# Side-chain replacements in an antibody Fv directed at a bacterial glutaredoxin domain-containing protein

The target, a bacterial glutaredoxin domain-containing protein, had the sequence: MSKVTMYVKDGCPYCAAARKHFTEEGYEITEINVPKTPGAREKMLELSGGKSMVPVIVAEDGTVTVGFGGG

The starting antibody Fv had the sequences: VH: QVQLQESGAEVMKPGASVKISCKATGYTSTYSRWEWVKQRPGHGLEWIGEIYPNNGKTYYNEKFKGKATFTADTSSNTAYMQLSSLTSEDSAVYYCARWERLNSYWGQGTTLTVSS VL: DIELTQSPATLSVTPGDSVSLSCRASQSVDDFLHWYQQKSHESPRLLIKYASRLASGIPSRFSGSGSGTDFTLSINSVETEDFGMYFCQQDYNHLSTFGGGTKLEIK

Co-folded model of the target and the binder:
């Protein structure tokens, strides 16, 4: 089973779209709610190269995608 | 802690292409982002675009689409910007910058002169 | 594109004065707004990151405030080495932009 970790926030349409996509593709999804998780903002910003773009999606092989769909 | 070294100044003729390099040294991570910035004399800073070496994605200011092309070599920690079809409007100082662990580091600048 | 408007364009002061520089974004950038200093013939240097966080090695007389669309860089008791250009940058999305700059010069 493929796995992804997603750094997200509540009310994010692109995060919802990513969740739908990876669920339909059969992925095991681990979500980290950035505003609600101590230390997660700094980690997300390290992964994103300093940008606020959510979702930040980390594949099992370490590949990081910043944003989903149109952005 | 991170240092960026750009390639040397270039004098080019109109219509030519040039490739500017930016090498990072010091403690670096795999989750970095490179930016390229143009500054003409008497003008402010103009963002050209960025590259994410981890996934190879590039993003360009619309003004520079077709003018600038970014690549990166993760094994040598070096980013490249190619400028094509040079005109006198491309004469400027070009900076690379790198976001690394929530900090921004800048190269020394590469002066490009395009003259007949 | 998100436009950043810096004001004033030029600010003439005497060392020891306290000053504030403005950067206004055309739409919200949350706190993804950074301030740079550029002295003559030098590369830009990061002063303030994420609207209000002081960069490493920057004197505490510099401070930043704001979020969303209105941002301020403050210098408490300007020193002679502080004269030069100041730029704001937003990197909220993949299409980053810089403000036009504010020149801080000696009166």
């Amino acid at each position: 089973m493929s796995k992804v970790t997603m750094y997200v926030k509540d009310g994010c349409p692109y995060c919802a779209a990513a969740r739908k996509h990876f669920t339909e593709e059969g992925y095991e999804i681990t979500e980290i709610n950035v505003p609600k998780t101590p230390g997660a903002r700094e980690k997300m910003l390290e992964l994103s190269g300093g940008k606020s773009m959510v979702p930040v999606i980390v594949a099992e092989d370490g590949t990081v995608t910043v944003g989903f769909g149109g952005g | 802690q991170v240092q960026l070294q750009e390639s040397g100044a270039e004098v080019m003729k109109p219509g030519a292409s040039v490739k500017i390099s930016c090498k990072a040294t010091g403690y670096t991570s795999t989750y970095s982002r490179w930016e390229w910035v143009k500054q003409r004399p008497g003008h402010g800073l103009e963002w050209i675009g960025e590259i994410y070496p981890n996934n190879g994605k590039t993003y360009y200011n619309e003004k520079f689409k077709g003018k600038a092309t970014f690549t990166a070599d993760t094994s040598s920690n070096t980013a490249y910007m190619q400028l094509s079809s040079l005109t006198s409007e491309d004469s400027a100082v070009y900076y690379c910058a790198r976001w690394e662990r929530l900090n921004s580091y800048w190269g020394q600048g590469t002066t490009l002169t395009v003259s007949s | 594109d998100i436009e950043l408007t810096q004001s004033p364009a030029t600010l003439s002061v005497t060392p020891g004065d306290s000053v504030s520089l403005s950067c206004r974004a055309s739409q919200s950038v949350d706190d993804f707004l950074h301030w740079y200093q550029q002295k003559s013939h030098e590369s830009p240097r990061l002063l303030i990151k994420y609207a209000s966080r002081l960069a490493s090695g920057i004197p505490s007389r510099f401070s930043g405030s704001g979020s969303g669309t209105d941002f301020t860089l403050s210098i408490n008791s300007v020193e002679t080495e502080d004269f030069g250009m100041y730029f704001c940058q937003q990197d909220y999305n993949h299409l980053s932009t810089f403000g036009g700059g504010t020149k801080l010069e000696i009166k």

The site comprised helical residues (Arg41, Glu42 and Leu45 to Ser48), loop residues (Gly49 to Met53, and Gly71) and a strand (Gly62 to Val66) of the target. Antibody residues are labelled heavy-chain or light-chain and numbered sequentially along each chain; residues without a chain label are the target's. All structures and binding effects described here were computed, and none was measured.

The starting design could not be placed reliably on the target. Each variant was built on, and compared with, the current lead, the best design up to that point.

## Light-chain D91Y

Light-chain Asp91 in CDR-L3, whose contacts were undefined in the starting model, was replaced by tyrosine. The replacement was predicted to diminish binding and was dropped. The variant also lacked a reliable pose, so no contact could explain the difference.

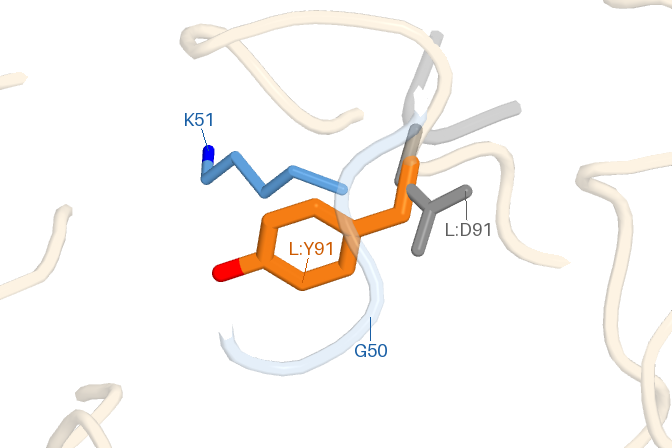
Light-chain D91Y near Gly50 and Lys51, with the old side chain gray, the new one orange and target residues blue. The close-ups each come from a single predicted structure, whose polar contacts are dashed; the description keeps to bonds found in a majority of the models.

## Heavy-chain Y52F

Heavy-chain Tyr52 in CDR-H2, likewise without assignable contacts, became phenylalanine. This was predicted to boost binding, and the variant became the current lead. A defined pose emerged, with the ring against Lys51. Removing the hydroxyl may have spared the cost of burying a polar group.

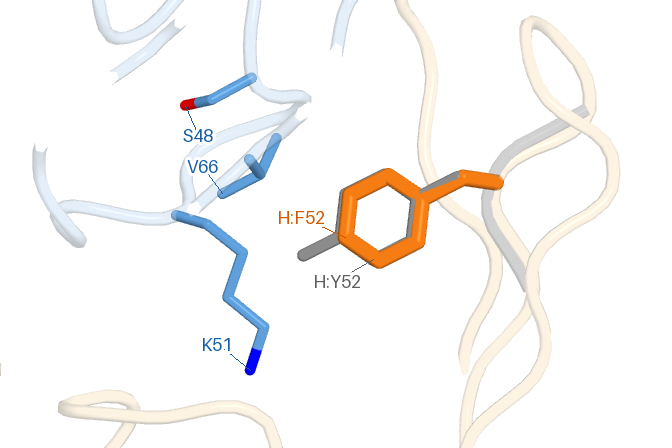
Heavy-chain Y52F with target Ser48, Lys51 and Val66.

## Light-chain D91G

Light-chain Asp91, now resting against Lys51, was replaced by glycine. A further boost in binding was predicted, and the replacement was carried forward. The glycine backbone hydrogen-bonded to Ser52, while heavy-chain Phe52 moved from Lys51 to Ser48 and Val64. Given the earlier tyrosine result, a minimal side chain probably let CDR-L3 settle closer to the target loop.

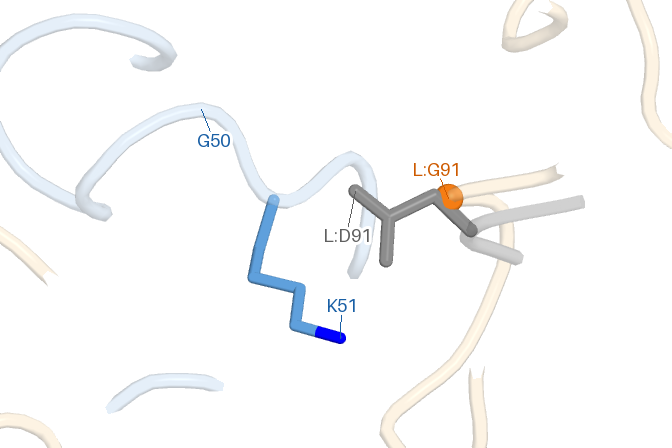
Light-chain D91G with target Gly50 and Lys51.

## Heavy-chain L102F

Heavy-chain Leu102 in CDR-H3 lay against Glu42 and Leu45 on the target helix. Phenylalanine here was predicted to diminish binding, so leucine stayed. The ring kept both partners, and Glu46 gained a contact with heavy-chain Tyr31 and a salt bridge with heavy-chain Arg101. These contacts did not explain the decline, although the rigid ring may have fitted less comfortably.

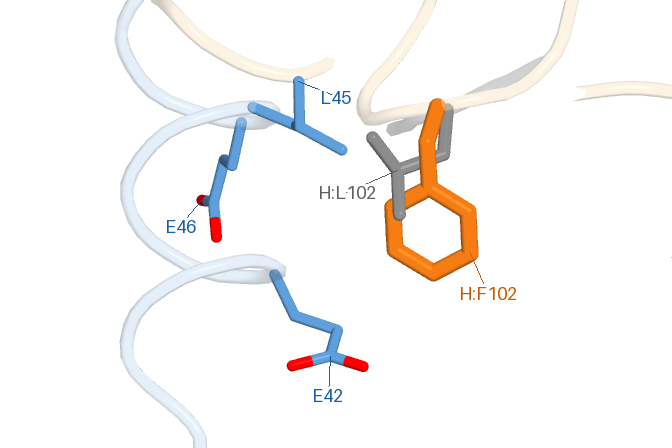
Heavy-chain L102F with target Glu42, Leu45 and Glu46.

## Heavy-chain F52H

Histidine replaced heavy-chain Phe52, which sat against Ser48 and Val64. Predicted binding diminished, and the current lead was kept. Histidine only grazed Ser48 and Lys51, and light-chain His94 lost its hydrogen bond to the Val66 backbone. The smaller, more polar ring seemed a poor substitute beside a valine.

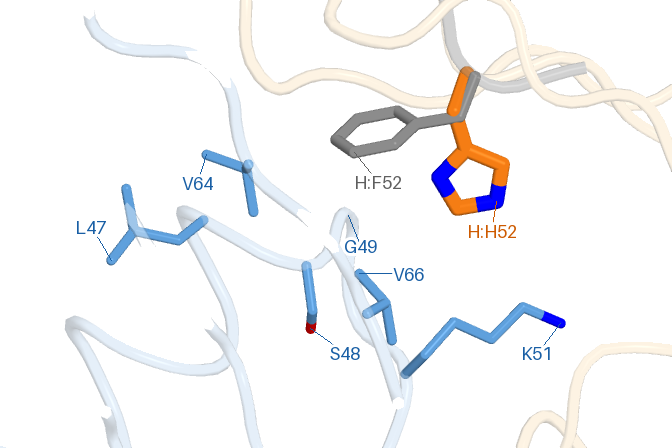
Heavy-chain F52H with target Leu47, Ser48, Gly49, Lys51, Val64 and Val66.

## Heavy-chain R33K

Heavy-chain Arg33 in CDR-H1 hydrogen-bonded to the Gly49 backbone and lay along Gly49 and Lys51, despite sharing the latter's positive charge. Its replacement by lysine was predicted to diminish binding sharply and was rejected. No reliable pose remained. Charge alone was evidently insufficient, suggesting that arginine's flat hydrogen-bonding group mattered.

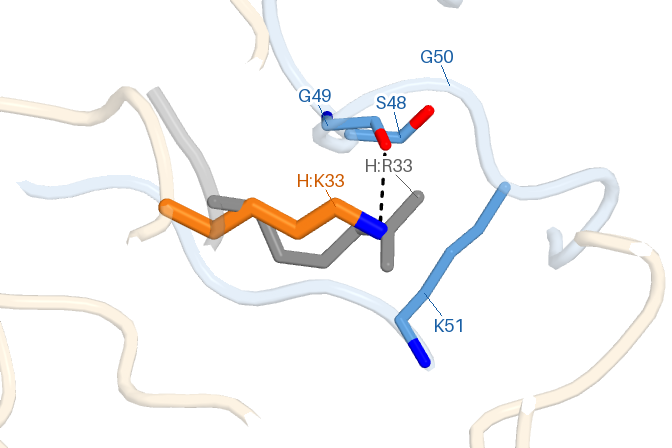
Heavy-chain R33K with target Ser48, Gly49, Gly50 and Lys51.

## Light-chain D31Q

Light-chain Asp31 in CDR-L1 formed a salt bridge with Arg41 and was changed to glutamine. The variant was predicted to diminish binding greatly and was set aside. Its placement on the target became uncertain, plausibly because a neutral amide could not replace the charge pairing.

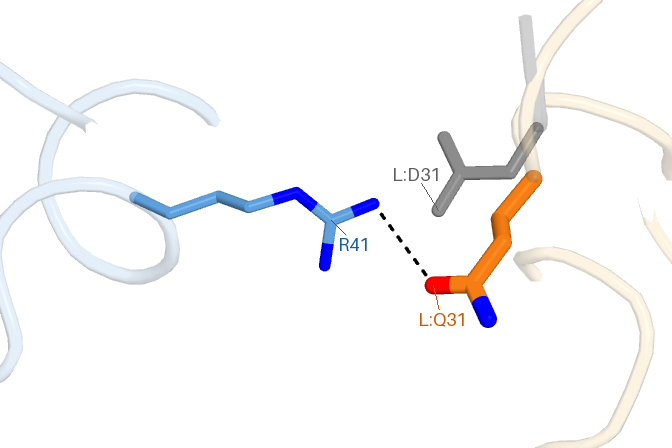
Light-chain D31Q with target Arg41.

## Light-chain Y50Q

Light-chain Tyr50 in CDR-L2 covered Leu45 and hydrogen-bonded to the Gly50 backbone. With glutamine in its place, predicted binding diminished steeply, so tyrosine was retained. The model no longer settled on a pose. Glutamine can form hydrogen bonds, but it probably lacked the reach and broad nonpolar face to serve both partners.

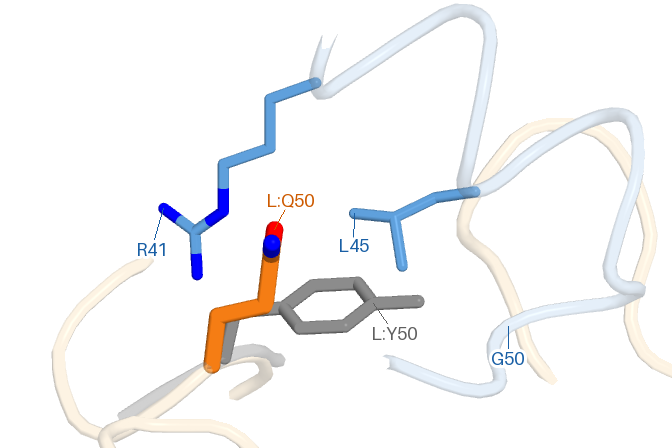
Light-chain Y50Q with target Arg41, Leu45 and Gly50.

## Heavy-chain N54S

Heavy-chain Asn54 in CDR-H2 hydrogen-bonded to the backbone of Gly62 and Val64 and contacted Thr63 and Val64. Shortening it to serine was predicted to diminish binding, and the change was discarded. Serine kept only the Val64 hydrogen bond, and heavy-chain Phe52 left Ser48 and Val64. New contacts, from heavy-chain Trp99 to Gly49, light-chain Phe32 to Lys51 and light-chain Tyr92 to Ser52, did not compensate. The amide appeared better able to span the exposed strand backbone.

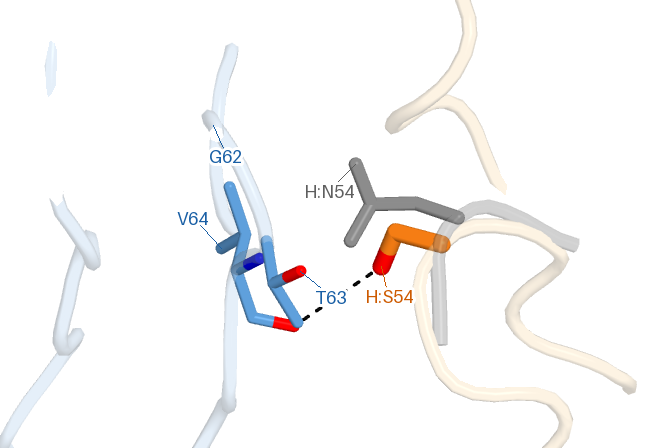
Heavy-chain N54S with target Gly62, Thr63 and Val64.

## Light-chain D31S

Light-chain Asp31, the salt-bridge partner of Arg41, was next replaced by serine. This was predicted to diminish binding severely, and aspartate remained. The pose was again unresolved. A short and a long neutral side chain had now fared alike, pointing to the negative charge as the likely requirement.

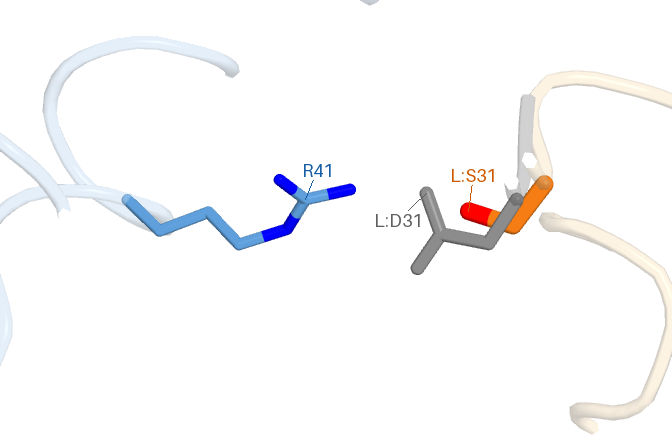
Light-chain D31S with target Arg41.

## Heavy-chain F52I

Isoleucine was substituted for heavy-chain Phe52, the ring against Ser48 and Val64. The variant was predicted to diminish binding substantially and was not kept. It had no dependable pose. Hydrophobicity alone therefore seemed inadequate, and a short side chain branched near the backbone may have had the wrong shape.

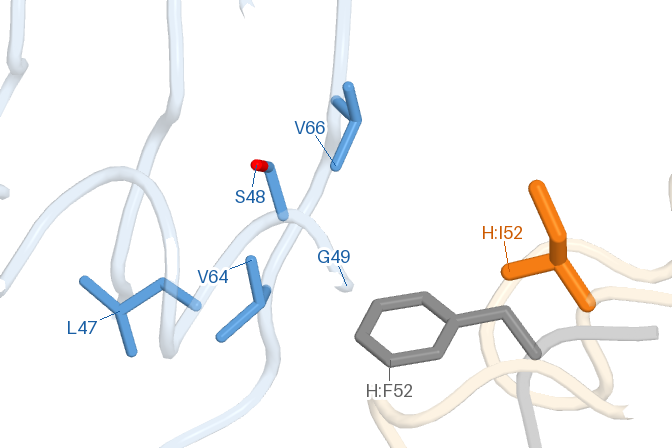
Heavy-chain F52I with target Leu47, Ser48, Gly49, Val64 and Val66.

## Heavy-chain R33Q

Heavy-chain Arg33, in contact with Gly49 and Lys51, became glutamine. Binding was predicted to diminish, though less than with lysine, and the current lead stood. Glutamine preserved the Gly49 hydrogen bond and packing but lost Lys51. Heavy-chain Phe52 shifted from Ser48 and Val64 to Lys51, heavy-chain Asn54 lost its Gly62 hydrogen bond, and light-chain Phe32 reached Gly50 and Lys51. A planar amide apparently mimicked part of arginine's role without matching its length.

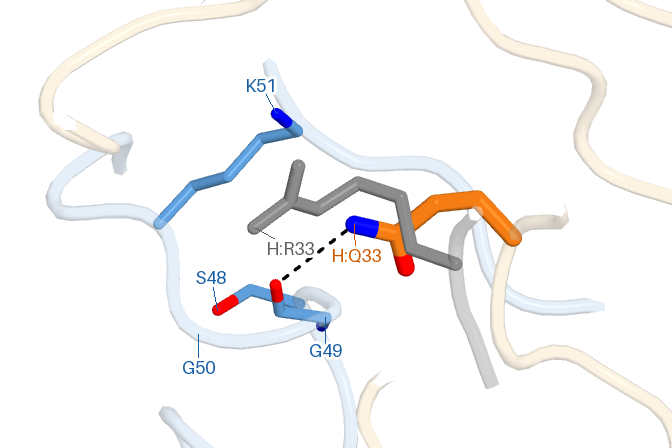
Heavy-chain R33Q with target Ser48, Gly49, Gly50 and Lys51.

## Light-chain N93D

Light-chain Asn93 in CDR-L3 hydrogen-bonded to Lys51 through its own backbone. Aspartate left predicted binding essentially unchanged and was not adopted. The same bond persisted, as expected of an interaction that did not use the side chain.

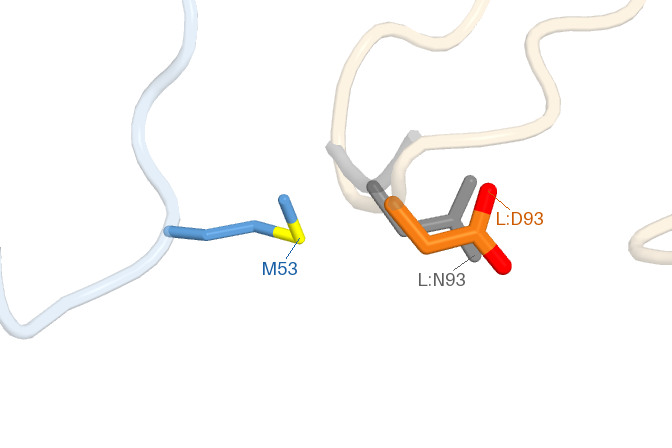
Light-chain N93D with target Met53.

## Heavy-chain Y31S

Heavy-chain Tyr31 in CDR-H1, lying against Leu47 and Val64, was reduced to serine. Predicted binding diminished greatly, and tyrosine stayed. Serine touched only Leu47. Although heavy-chain Trp99 gained Gly49, heavy-chain Phe52 lost Ser48 and Val64, and light-chain His94 lost its Val66 hydrogen bond. The large ring probably bridged helix and strand, steadying other contacts.

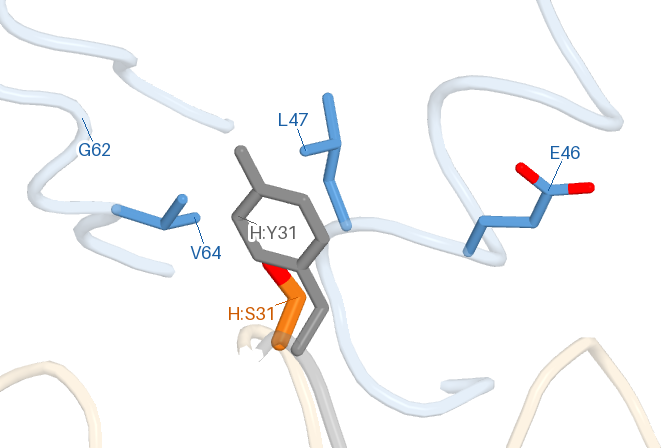
Heavy-chain Y31S with target Glu46, Leu47, Gly62 and Val64.

## Heavy-chain L102D

Aspartate replaced heavy-chain Leu102, which contacted Glu42 and Leu45. This was predicted to diminish binding and was abandoned. Aspartate made no persistent target contact, heavy-chain Phe52 left Ser48 and Val64, and light-chain Tyr50 lost its Gly50 hydrogen bond. Heavy-chain Trp99 gained Gly49 and Gly50, and light-chain Phe32 gained Lys51. A carboxylate likely suited neither the nonpolar Leu45 nor the acidic Glu42; together with the phenylalanine result, this suggested a preference for a medium aliphatic side chain.

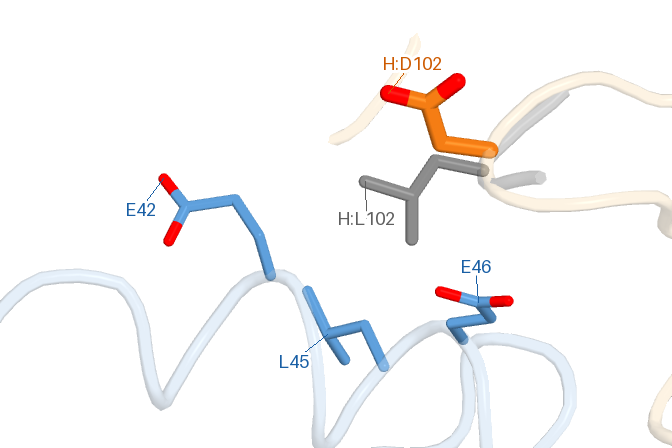
Heavy-chain L102D with target Glu42, Leu45 and Glu46.

## Heavy-chain F52M

Heavy-chain Phe52, against Ser48 and Val64, was exchanged for methionine. The predicted effect on binding was negligible, and phenylalanine was retained. Methionine touched Ser48 but not Val64, and light-chain His94 lost its Val66 hydrogen bond. Aromaticity thus seemed dispensable, provided the side chain was nonpolar and had sufficient reach.

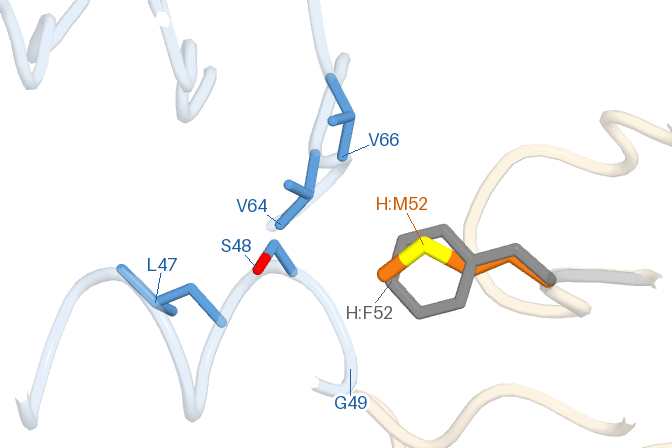
Heavy-chain F52M with target Leu47, Ser48, Gly49, Val64 and Val66.

## Light-chain Y92D

Light-chain Tyr92 in CDR-L3 hydrogen-bonded to Ser52 through its own backbone. Replacement by aspartate was predicted to boost binding, making this variant the current lead. Aspartate nestled against Ser52 and Met53, hydrogen-bonding to the backbone of both and to the Ser52 side chain. Lys51 gained contacts with heavy-chain Phe52 and light-chain Phe32, and a hydrogen bond with the light-chain Gly91 backbone. Heavy-chain Phe52 gave up Ser48 and Val64, and heavy-chain Asn54 no longer lay against Val64. The gain probably came from a compact carboxylate accepting hydrogen bonds from the loop's backbone amides and hydroxyl.

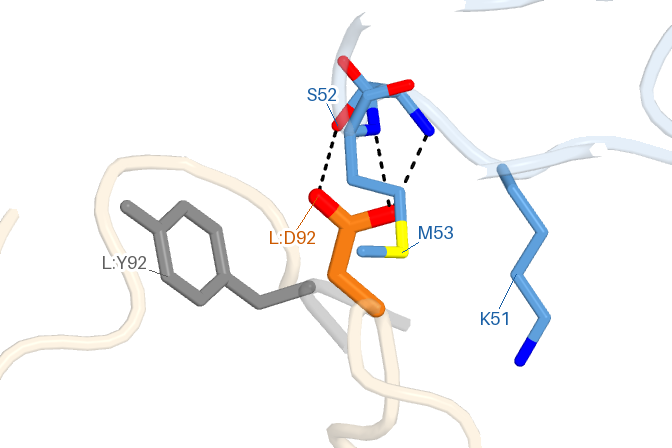
Light-chain Y92D with target Lys51, Ser52 and Met53.

## Light-chain R53K

Light-chain Arg53 in CDR-L2 formed a salt bridge with Glu42 but also lay near the positive Arg41. Lysine was predicted to leave binding about the same, so arginine remained. Lysine had no lasting target contact. Losing the attraction may have been offset by relief of the repulsion.

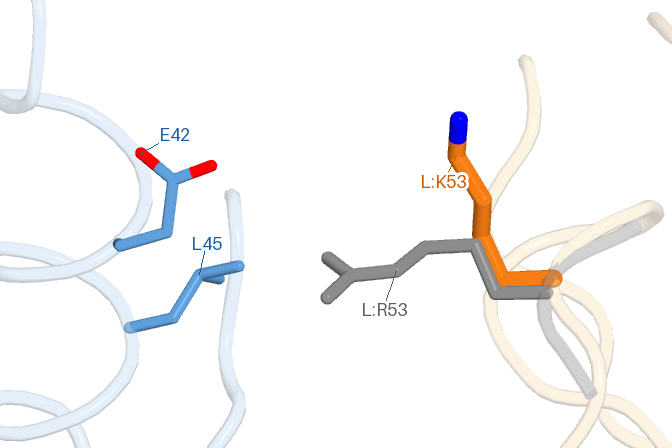
Light-chain R53K with target Glu42 and Leu45.

## The final design

The best design combined heavy-chain Y52F with light-chain D91G/Y92D. It was predicted to bind far better than the start, although its modelled interface was only moderately confident.

Its sequences were: VH: QVQLQESGAEVMKPGASVKISCKATGYTSTYSRWEWVKQRPGHGLEWIGEIFPNNGKTYYNEKFKGKATFTADTSSNTAYMQLSSLTSEDSAVYYCARWERLNSYWGQGTTLTVSS VL: DIELTQSPATLSVTPGDSVSLSCRASQSVDDFLHWYQQKSHESPRLLIKYASRLASGIPSRFSGSGSGTDFTLSINSVETEDFGMYFCQQGDNHLSTFGGGTKLEIK

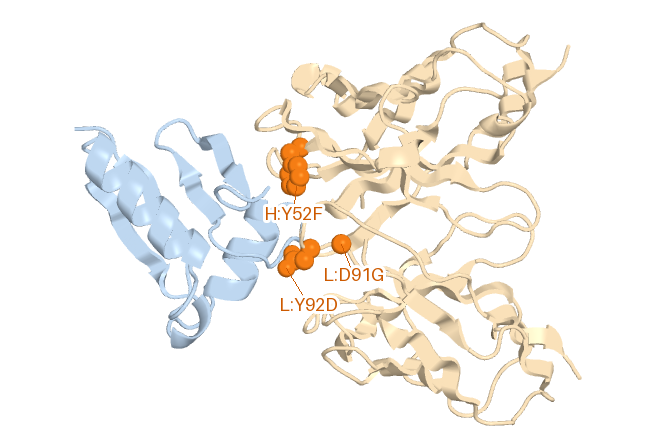
The final complex, with the target pale blue, the antibody pale orange and side chains differing from the start as orange spheres.

## What the predictions favored at this site

At the target loop, the predictions favored partners for exposed backbone: heavy-chain Arg33 at Gly49, light-chain Tyr50 at Gly50 and light-chain Asp92 at Ser52 and Met53, with glycine at light-chain position 91 apparently making room. Heavy-chain position 52, finally against Lys51 and Val66, preferred phenylalanine or methionine. Lys51 also paired with heavy-chain Glu50 and contacted light-chain His94, neither of which was varied.

Along the helix and strand, the predictions favored a negative charge at light-chain position 31 facing Arg41, light-chain Tyr50 and heavy-chain Leu102 over Leu45, the large ring of heavy-chain Tyr31 across Leu47 and Val64, and the amide of heavy-chain Asn54 along the strand backbone. Light-chain positions 53 and 93 tolerated conservative replacements.

The changes most clearly to be avoided were neutralizing light-chain Asp31, removing the ring of heavy-chain Tyr31 or light-chain Tyr50, and placing lysine at heavy-chain position 33 or isoleucine at heavy-chain position 52. Polar rings at the latter position, bulk at light-chain position 91, and an acid or aromatic ring at heavy-chain position 102 were also disfavored.